Designing a minibinder against a Bacillaceae tail assembly chaperone

The target is a tail assembly chaperone from Bacillaceae, or possibly one domain of it: MTKLEKMPMFEVQGNEYELQINFKSVKYLNSLYDGGALQLLGKVITGDLDTFVHIAHAALFHTEKNFALKTIESEIEKQFMEGKLDLNFVMNTANDIISNSFFYKQTMEKMLSTDPRLKAQLDLLLK

The starting binder is a 90-residue miniprotein: MSKKEKQEALRKKSKKIFKKFVKLLKKNGGKYLQEFLEFLADVLGNHKEDKEFLKEVAEELIKLIKEVKFTPQEKKRAKSMLILIKAAIV

The site on the target is mostly helical. It offers nonpolar side chains such as L38, L41, I45, I98 and L125, alongside polar ones such as T46, N95 and D96. The binder meets it chiefly with helix 4, supported by helices 2 and 3. All structures and binding effects described here are computed, and none is measured in a laboratory. Each round mutates the parent sequence, meaning the best binder so far, and is compared with it.

1. What does A41->D do in binder helix 2? The design ranks far worse. The alanine lies against target G42 and K43, whereas the variant cannot be placed reliably. A close approach over a glycine probably leaves little room for a charged group that needs water around it.

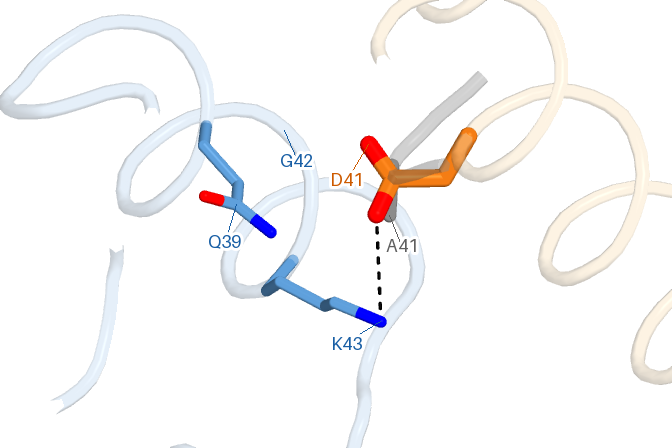
A41->D beside target Q39, G42 and K43, with the old side chain gray, the new one orange and target residues blue. The close-ups each come from a single predicted structure, whose polar contacts are dashed; the description keeps to bonds found in a majority of the models.

2. How do R77->E and L84->P fare together in helix 4? Predicted binding is far weaker. In the parent sequence, R77 hydrogen-bonds to the backbone of target I45, and L84 nestles against target L38, L41 and I98. The variant has no dependable bound structure. Proline may disrupt the helix, but its effect cannot be separated from the charge reversal.

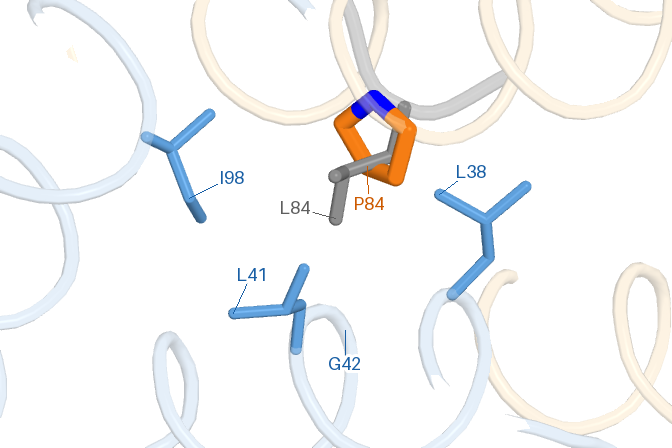
L84->P near target L38, L41 and I98, with the variant laid onto the earlier design's pose.

3. What follows from A87->L, near the end of helix 4? It ranks worse. Alanine touches target L38, and leucine also reaches target T107 and M111. However, binder S80 loses its packing against target I45 and I98, and binder I83 leaves target I98. The added bulk seems to gain local contact by unsettling the rest of the helix.

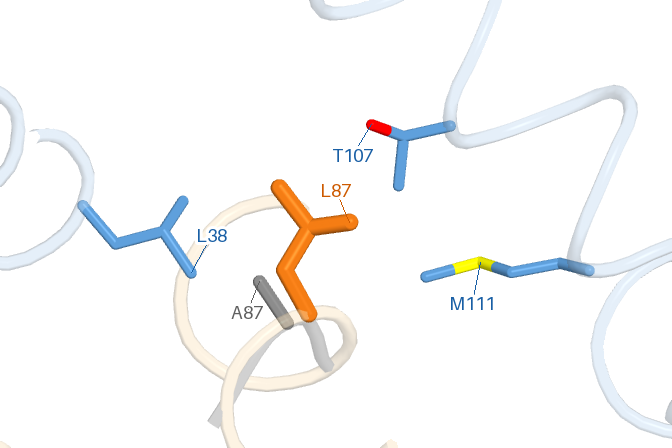
A87->L with target L38, T107 and M111, the old binder laid onto the new pose.

4. What if R77->Y is combined with L84->V? The pair weakens predicted binding. Both the arginine's backbone hydrogen bond and the leucine's nonpolar packing are at stake, and the new contacts are uncertain. Valine is shorter than leucine and less suited to a helix, though the tyrosine could also be responsible.

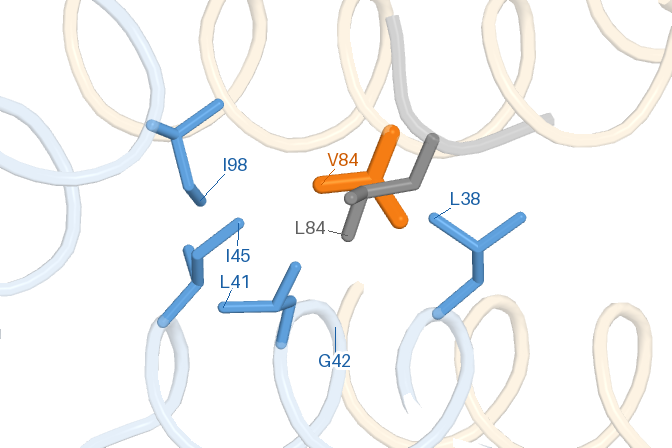
L84->V among target L38, L41, I45 and I98.

5. Where does A87->K rank? Worse than the parent sequence. A long, charged chain replaces the methyl group beside target L38, and no reliable docking emerges. Since leucine also loses here, a small side chain appears to suit this position.

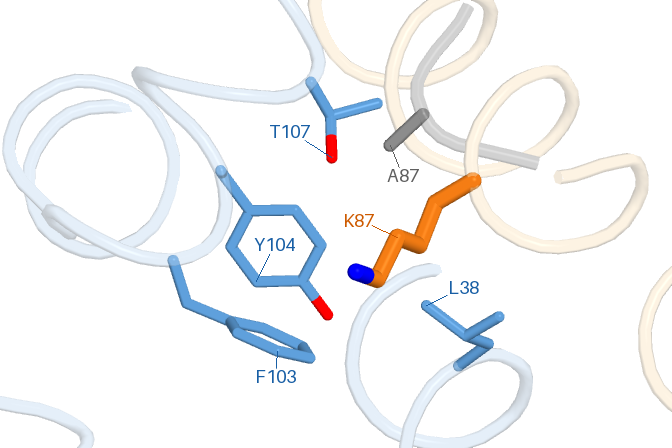
A87->K near target L38, F103, Y104 and T107.

6. What comes of G45->S in helix 2 with I65->V in helix 3? Binding is predicted to be weaker. Binder G45 only grazes target G35 and Q39, as binder I65 does target L125. With the variant's placement uncertain, these faint contacts do not explain the loss.

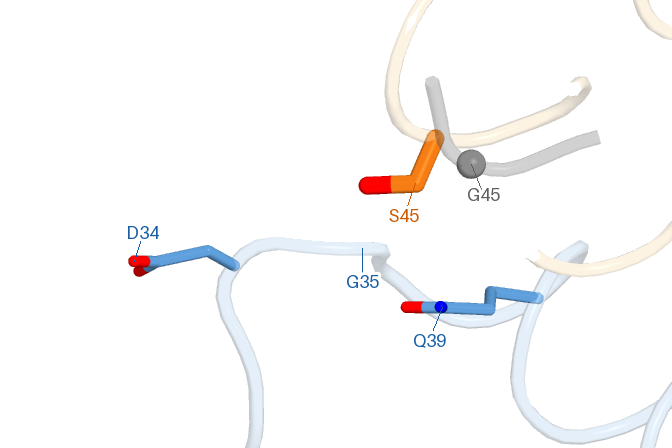
G45->S opposite target D34, G35 and Q39.

7. How does the design respond to Q73->T and L84->Y in helix 4? It ranks far worse. Binder Q73 has only a glancing contact with target N92, while binder L84 sits among target L38, L41 and I98. The variant yields no trustworthy complex. A large ring with a polar hydroxyl may fit that greasy patch poorly, although neither mutation is tested alone.

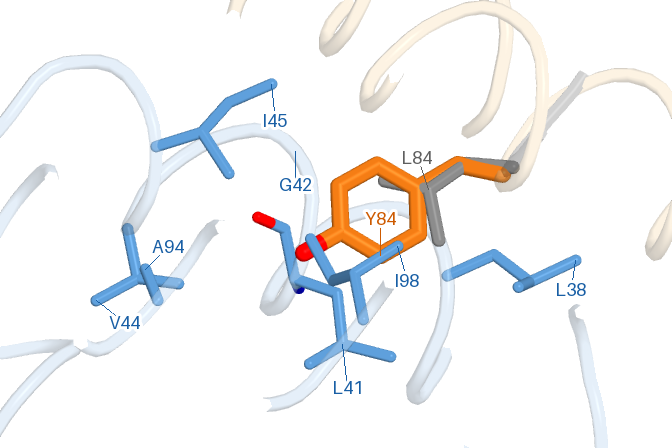
L84->Y near target L38, L41, I45 and I98, with the variant laid onto the earlier design's pose.

8. What is the effect of A41->L? Predicted binding weakens. Alanine rests on target G42 and K43, and the leucine variant finds no convincing position. Because a nonpolar replacement loses as well as a charged one, limited space is the likely common cause.

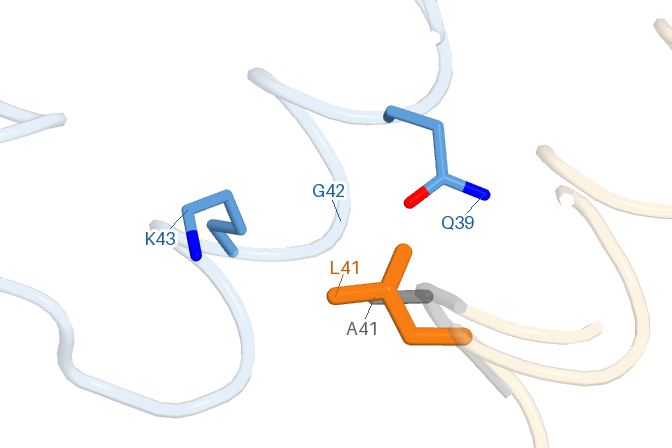
A41->L facing target Q39, G42 and K43.

9. What happens with R77->M? The design ranks far better and becomes the parent sequence. Arginine's hydrogen bond to the backbone of target I45 gives way to methionine packing against target I45 and M91. A flexible, uncharged chain plausibly suits these nonpolar neighbours. Elsewhere, binder Q34 loses its hydrogen bond to target T46, while binder L37 gains contact with that threonine. Binder K86 reaches target M108, and binder K55 forms a salt bridge with target D115.

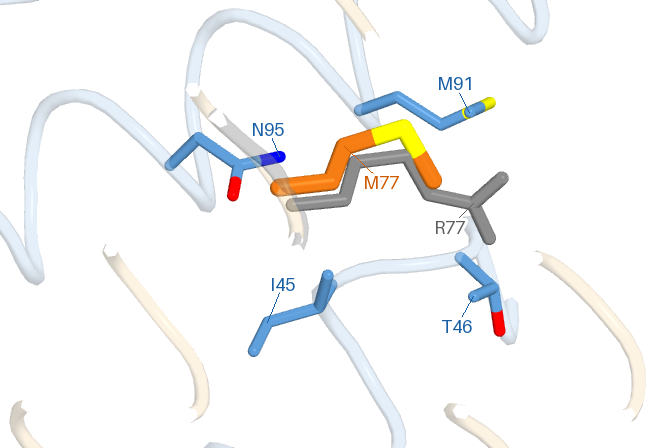
R77->M with target I45, T46, M91 and N95.

10. How does K86->H in helix 4 compare? It ranks about the same and is not kept. Lysine lies along target M108, L118 and L122, whereas histidine meets target T107, M111 and L118, apparently an even exchange. Binder K55 loses its salt bridge, which suggests that this bridge contributes little.

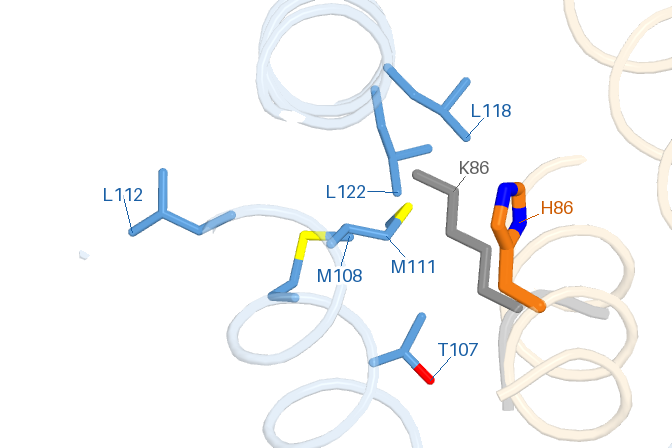
K86->H among target T107, M108, M111, L118 and L122.

11. What do K76->L and I83->W do together in helix 4? They make predicted binding far weaker. Binder K76 leans on target N95 and pairs with target D96, while binder I83 contacts target I98 and M108. The variant's arrangement is unresolved. Leucine cannot form the salt bridge and tryptophan may crowd the interface, so either could contribute.

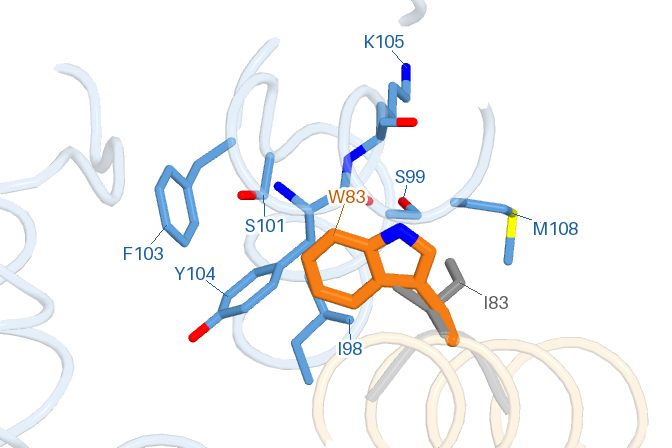
I83->W near target I98, F103, Y104 and M108, with the variant laid onto the earlier design's pose.

12. What results from E38->T in helix 2? The variant ranks worse. Both side chains merely brush target T46, and farther away binder K86 loses contact with target M108. The local contacts offer no explanation, though threonine's lower preference for helices might matter.

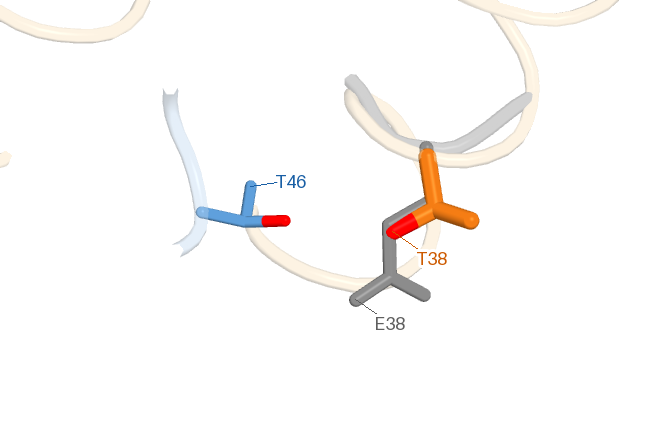
E38->T beside target T46.

13. How do K48->T, in a binder loop, and K76->N perform? The ranking is far worse. Threonine loses the lysine's hydrogen bond to the backbone of target D34. Asparagine gives up the salt bridge to target D96 and scarcely reaches target N95. These shorter, neutral chains probably release useful polar anchors, but the share of each is unknown.

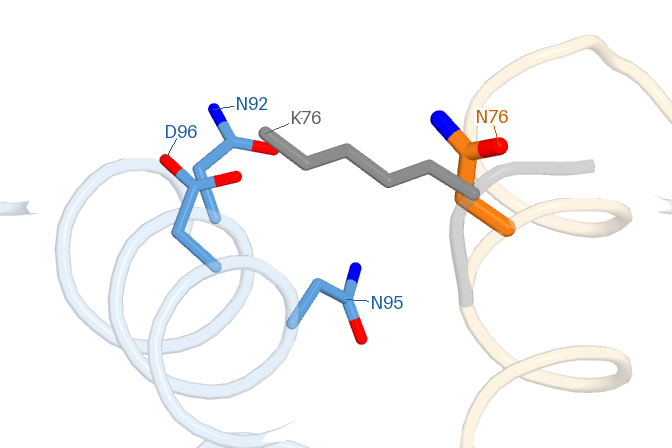
K76->N with target N92, N95 and D96.

14. What does I65->K change? Predicted binding is essentially unchanged, and the parent sequence stays. Isoleucine rests against target L125, while lysine only skims target L126 and K127. This contact near the end of the target chain seems to tolerate quite different chemistry.

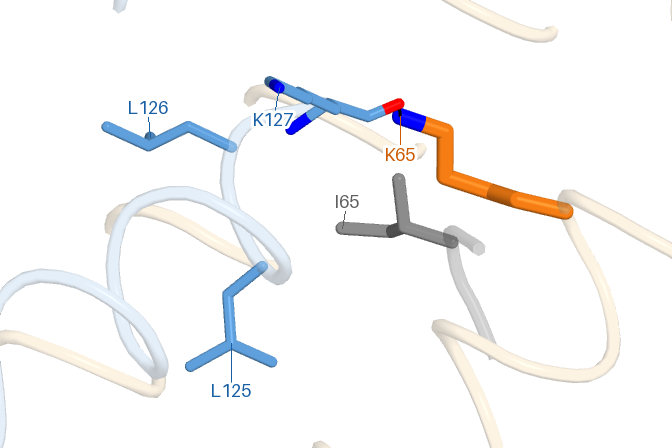
I65->K near target L125, L126 and K127.

15. How does S80->N fare in the middle of helix 4? It ranks better and is carried forward. Like serine, asparagine contacts target I45 and I98 and hydrogen-bonds to target N95, but it also bonds to that residue's backbone. The longer amide, able to donate and accept hydrogen bonds, probably accounts for the gain. This comes despite lost contacts elsewhere, including that of binder L84 with target L38.

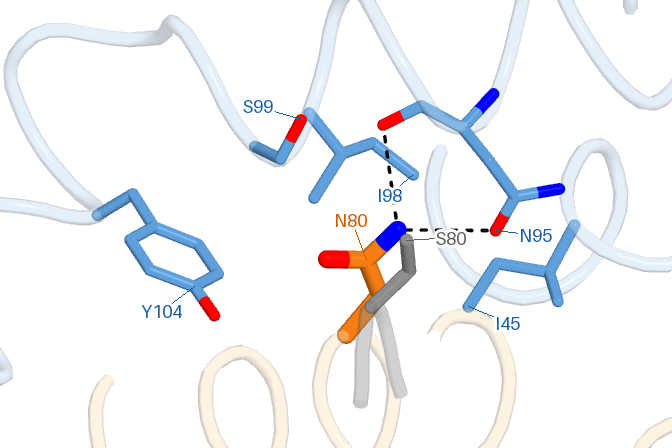
S80->N with target I45, N95, I98 and S99.

16. What about K66->L in helix 3 with V90->Q at the binder's C-terminus? Predicted binding is stronger, and both mutations enter the parent sequence. Leucine keeps the lysine's contact with target Q121 and adds target L125. Glutamine, like valine, lies against target K110. The new leucine-to-leucine packing is a plausible reason, but the gain can be assigned only to the pair.

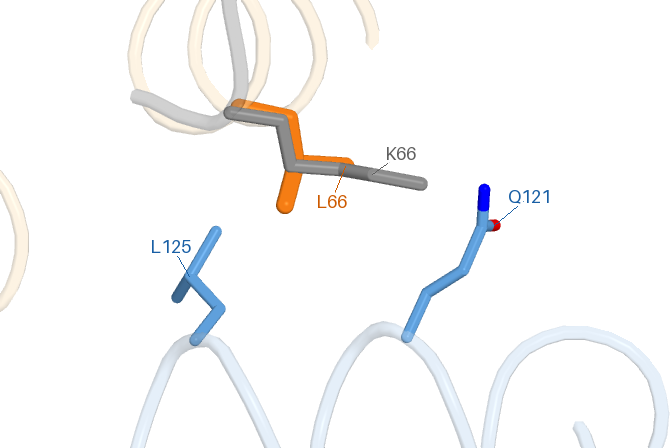
K66->L beside target Q121 and L125.

17. Where does I83->K leave the design? It ranks worse. Isoleucine fits against target Y104, T107 and M108, and lysine trades this for a hydrogen bond to the backbone of target S99. Binder D42 and N80 also gain hydrogen bonds, to target Q39 and S99 respectively. These polar links apparently cannot repay the lost hydrophobic packing.

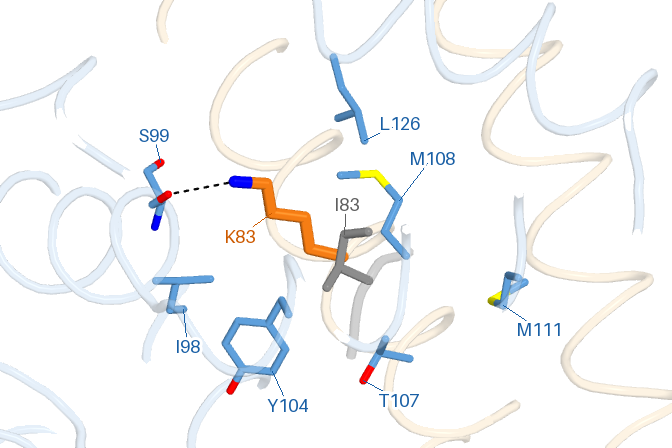
I83->K among target S99, Y104, T107 and M108.

18. What is the outcome of I62->Y in helix 3 with L84->F? Far weaker binding is predicted. In the parent sequence, I62 touches target L125, and L84 is seated against target L41, I98 and F103. The variant cannot be positioned with confidence. Both aromatic rings add bulk, and either might hold the surfaces apart.

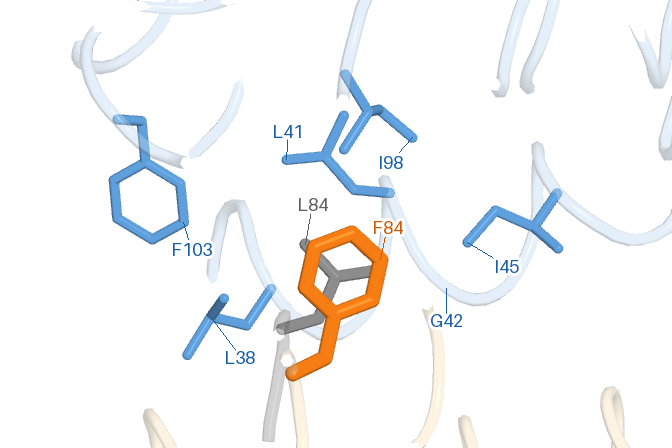
L84->F near target L38, L41, I98 and F103.

19. What does G45->H bring? The design ranks worse. Glycine hardly meets target G35 and Q39, whereas histidine presses against target D34, G35 and Q39 and hydrogen-bonds to the glutamine. The added contacts do not explain the loss. Serine here also belongs to a losing variant, so there may be little room for a side chain.

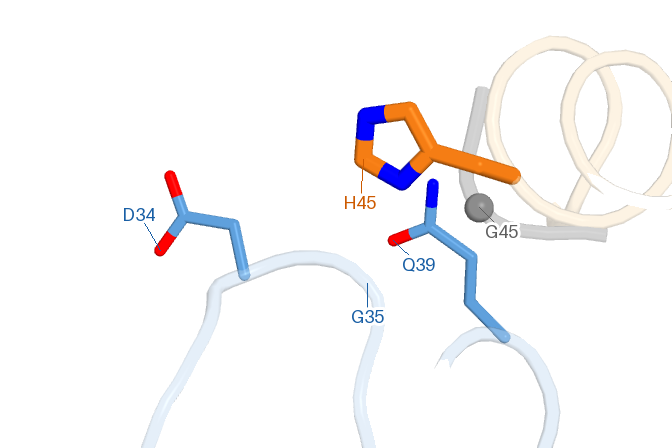
G45->H opposite target D34, G35 and Q39.

The best design comes from round 16 and carries K66->L, R77->M, S80->N and V90->Q. It ranks far better than the start, and its interface is predicted with confidence. Its sequence is: MSKKEKQEALRKKSKKIFKKFVKLLKKNGGKYLQEFLEFLADVLGNHKEDKEFLKEVAEELIKLILEVKFTPQEKKMAKNMLILIKAAIQ

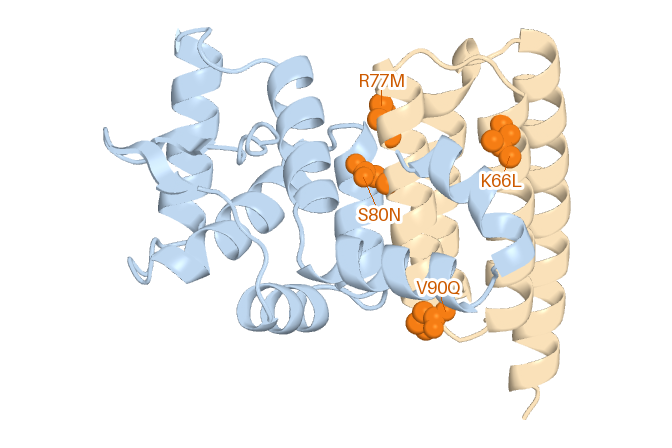
The final complex, with the target pale blue, the binder pale orange and side chains that differ from the start as orange spheres.

Against this target, the predictions favor an interface carried by binder helix 4, with medium-sized nonpolar side chains and a few well-placed polar ones. The clearest preferences, each from a single mutation, are methionine at 77 against target I45 and M91, asparagine at 80 bonding to target N95, and isoleucine over lysine at 83 against target Y104, T107 and M108.

They also favor keeping binder L84 against target L41, I98 and F103, and binder K76 and K48 for their links to target D96 and D34. Binder L66, beside target L125, is favored together with binder Q90. The evidence for these positions comes only from paired mutations, so it is less certain. Binder positions 65 and 86 each tolerate a change of chemistry.

The predictions disfavor enlarging binder A41, G45 or A87, where the surfaces appear to approach closely, and putting threonine at binder position 38. Variants with proline at binder position 84, or aromatic rings at 83 or 84, also rank far worse. Extra contacts alone do not ensure stronger predicted binding: a side chain seems to help when it matches its neighbours in both size and polarity.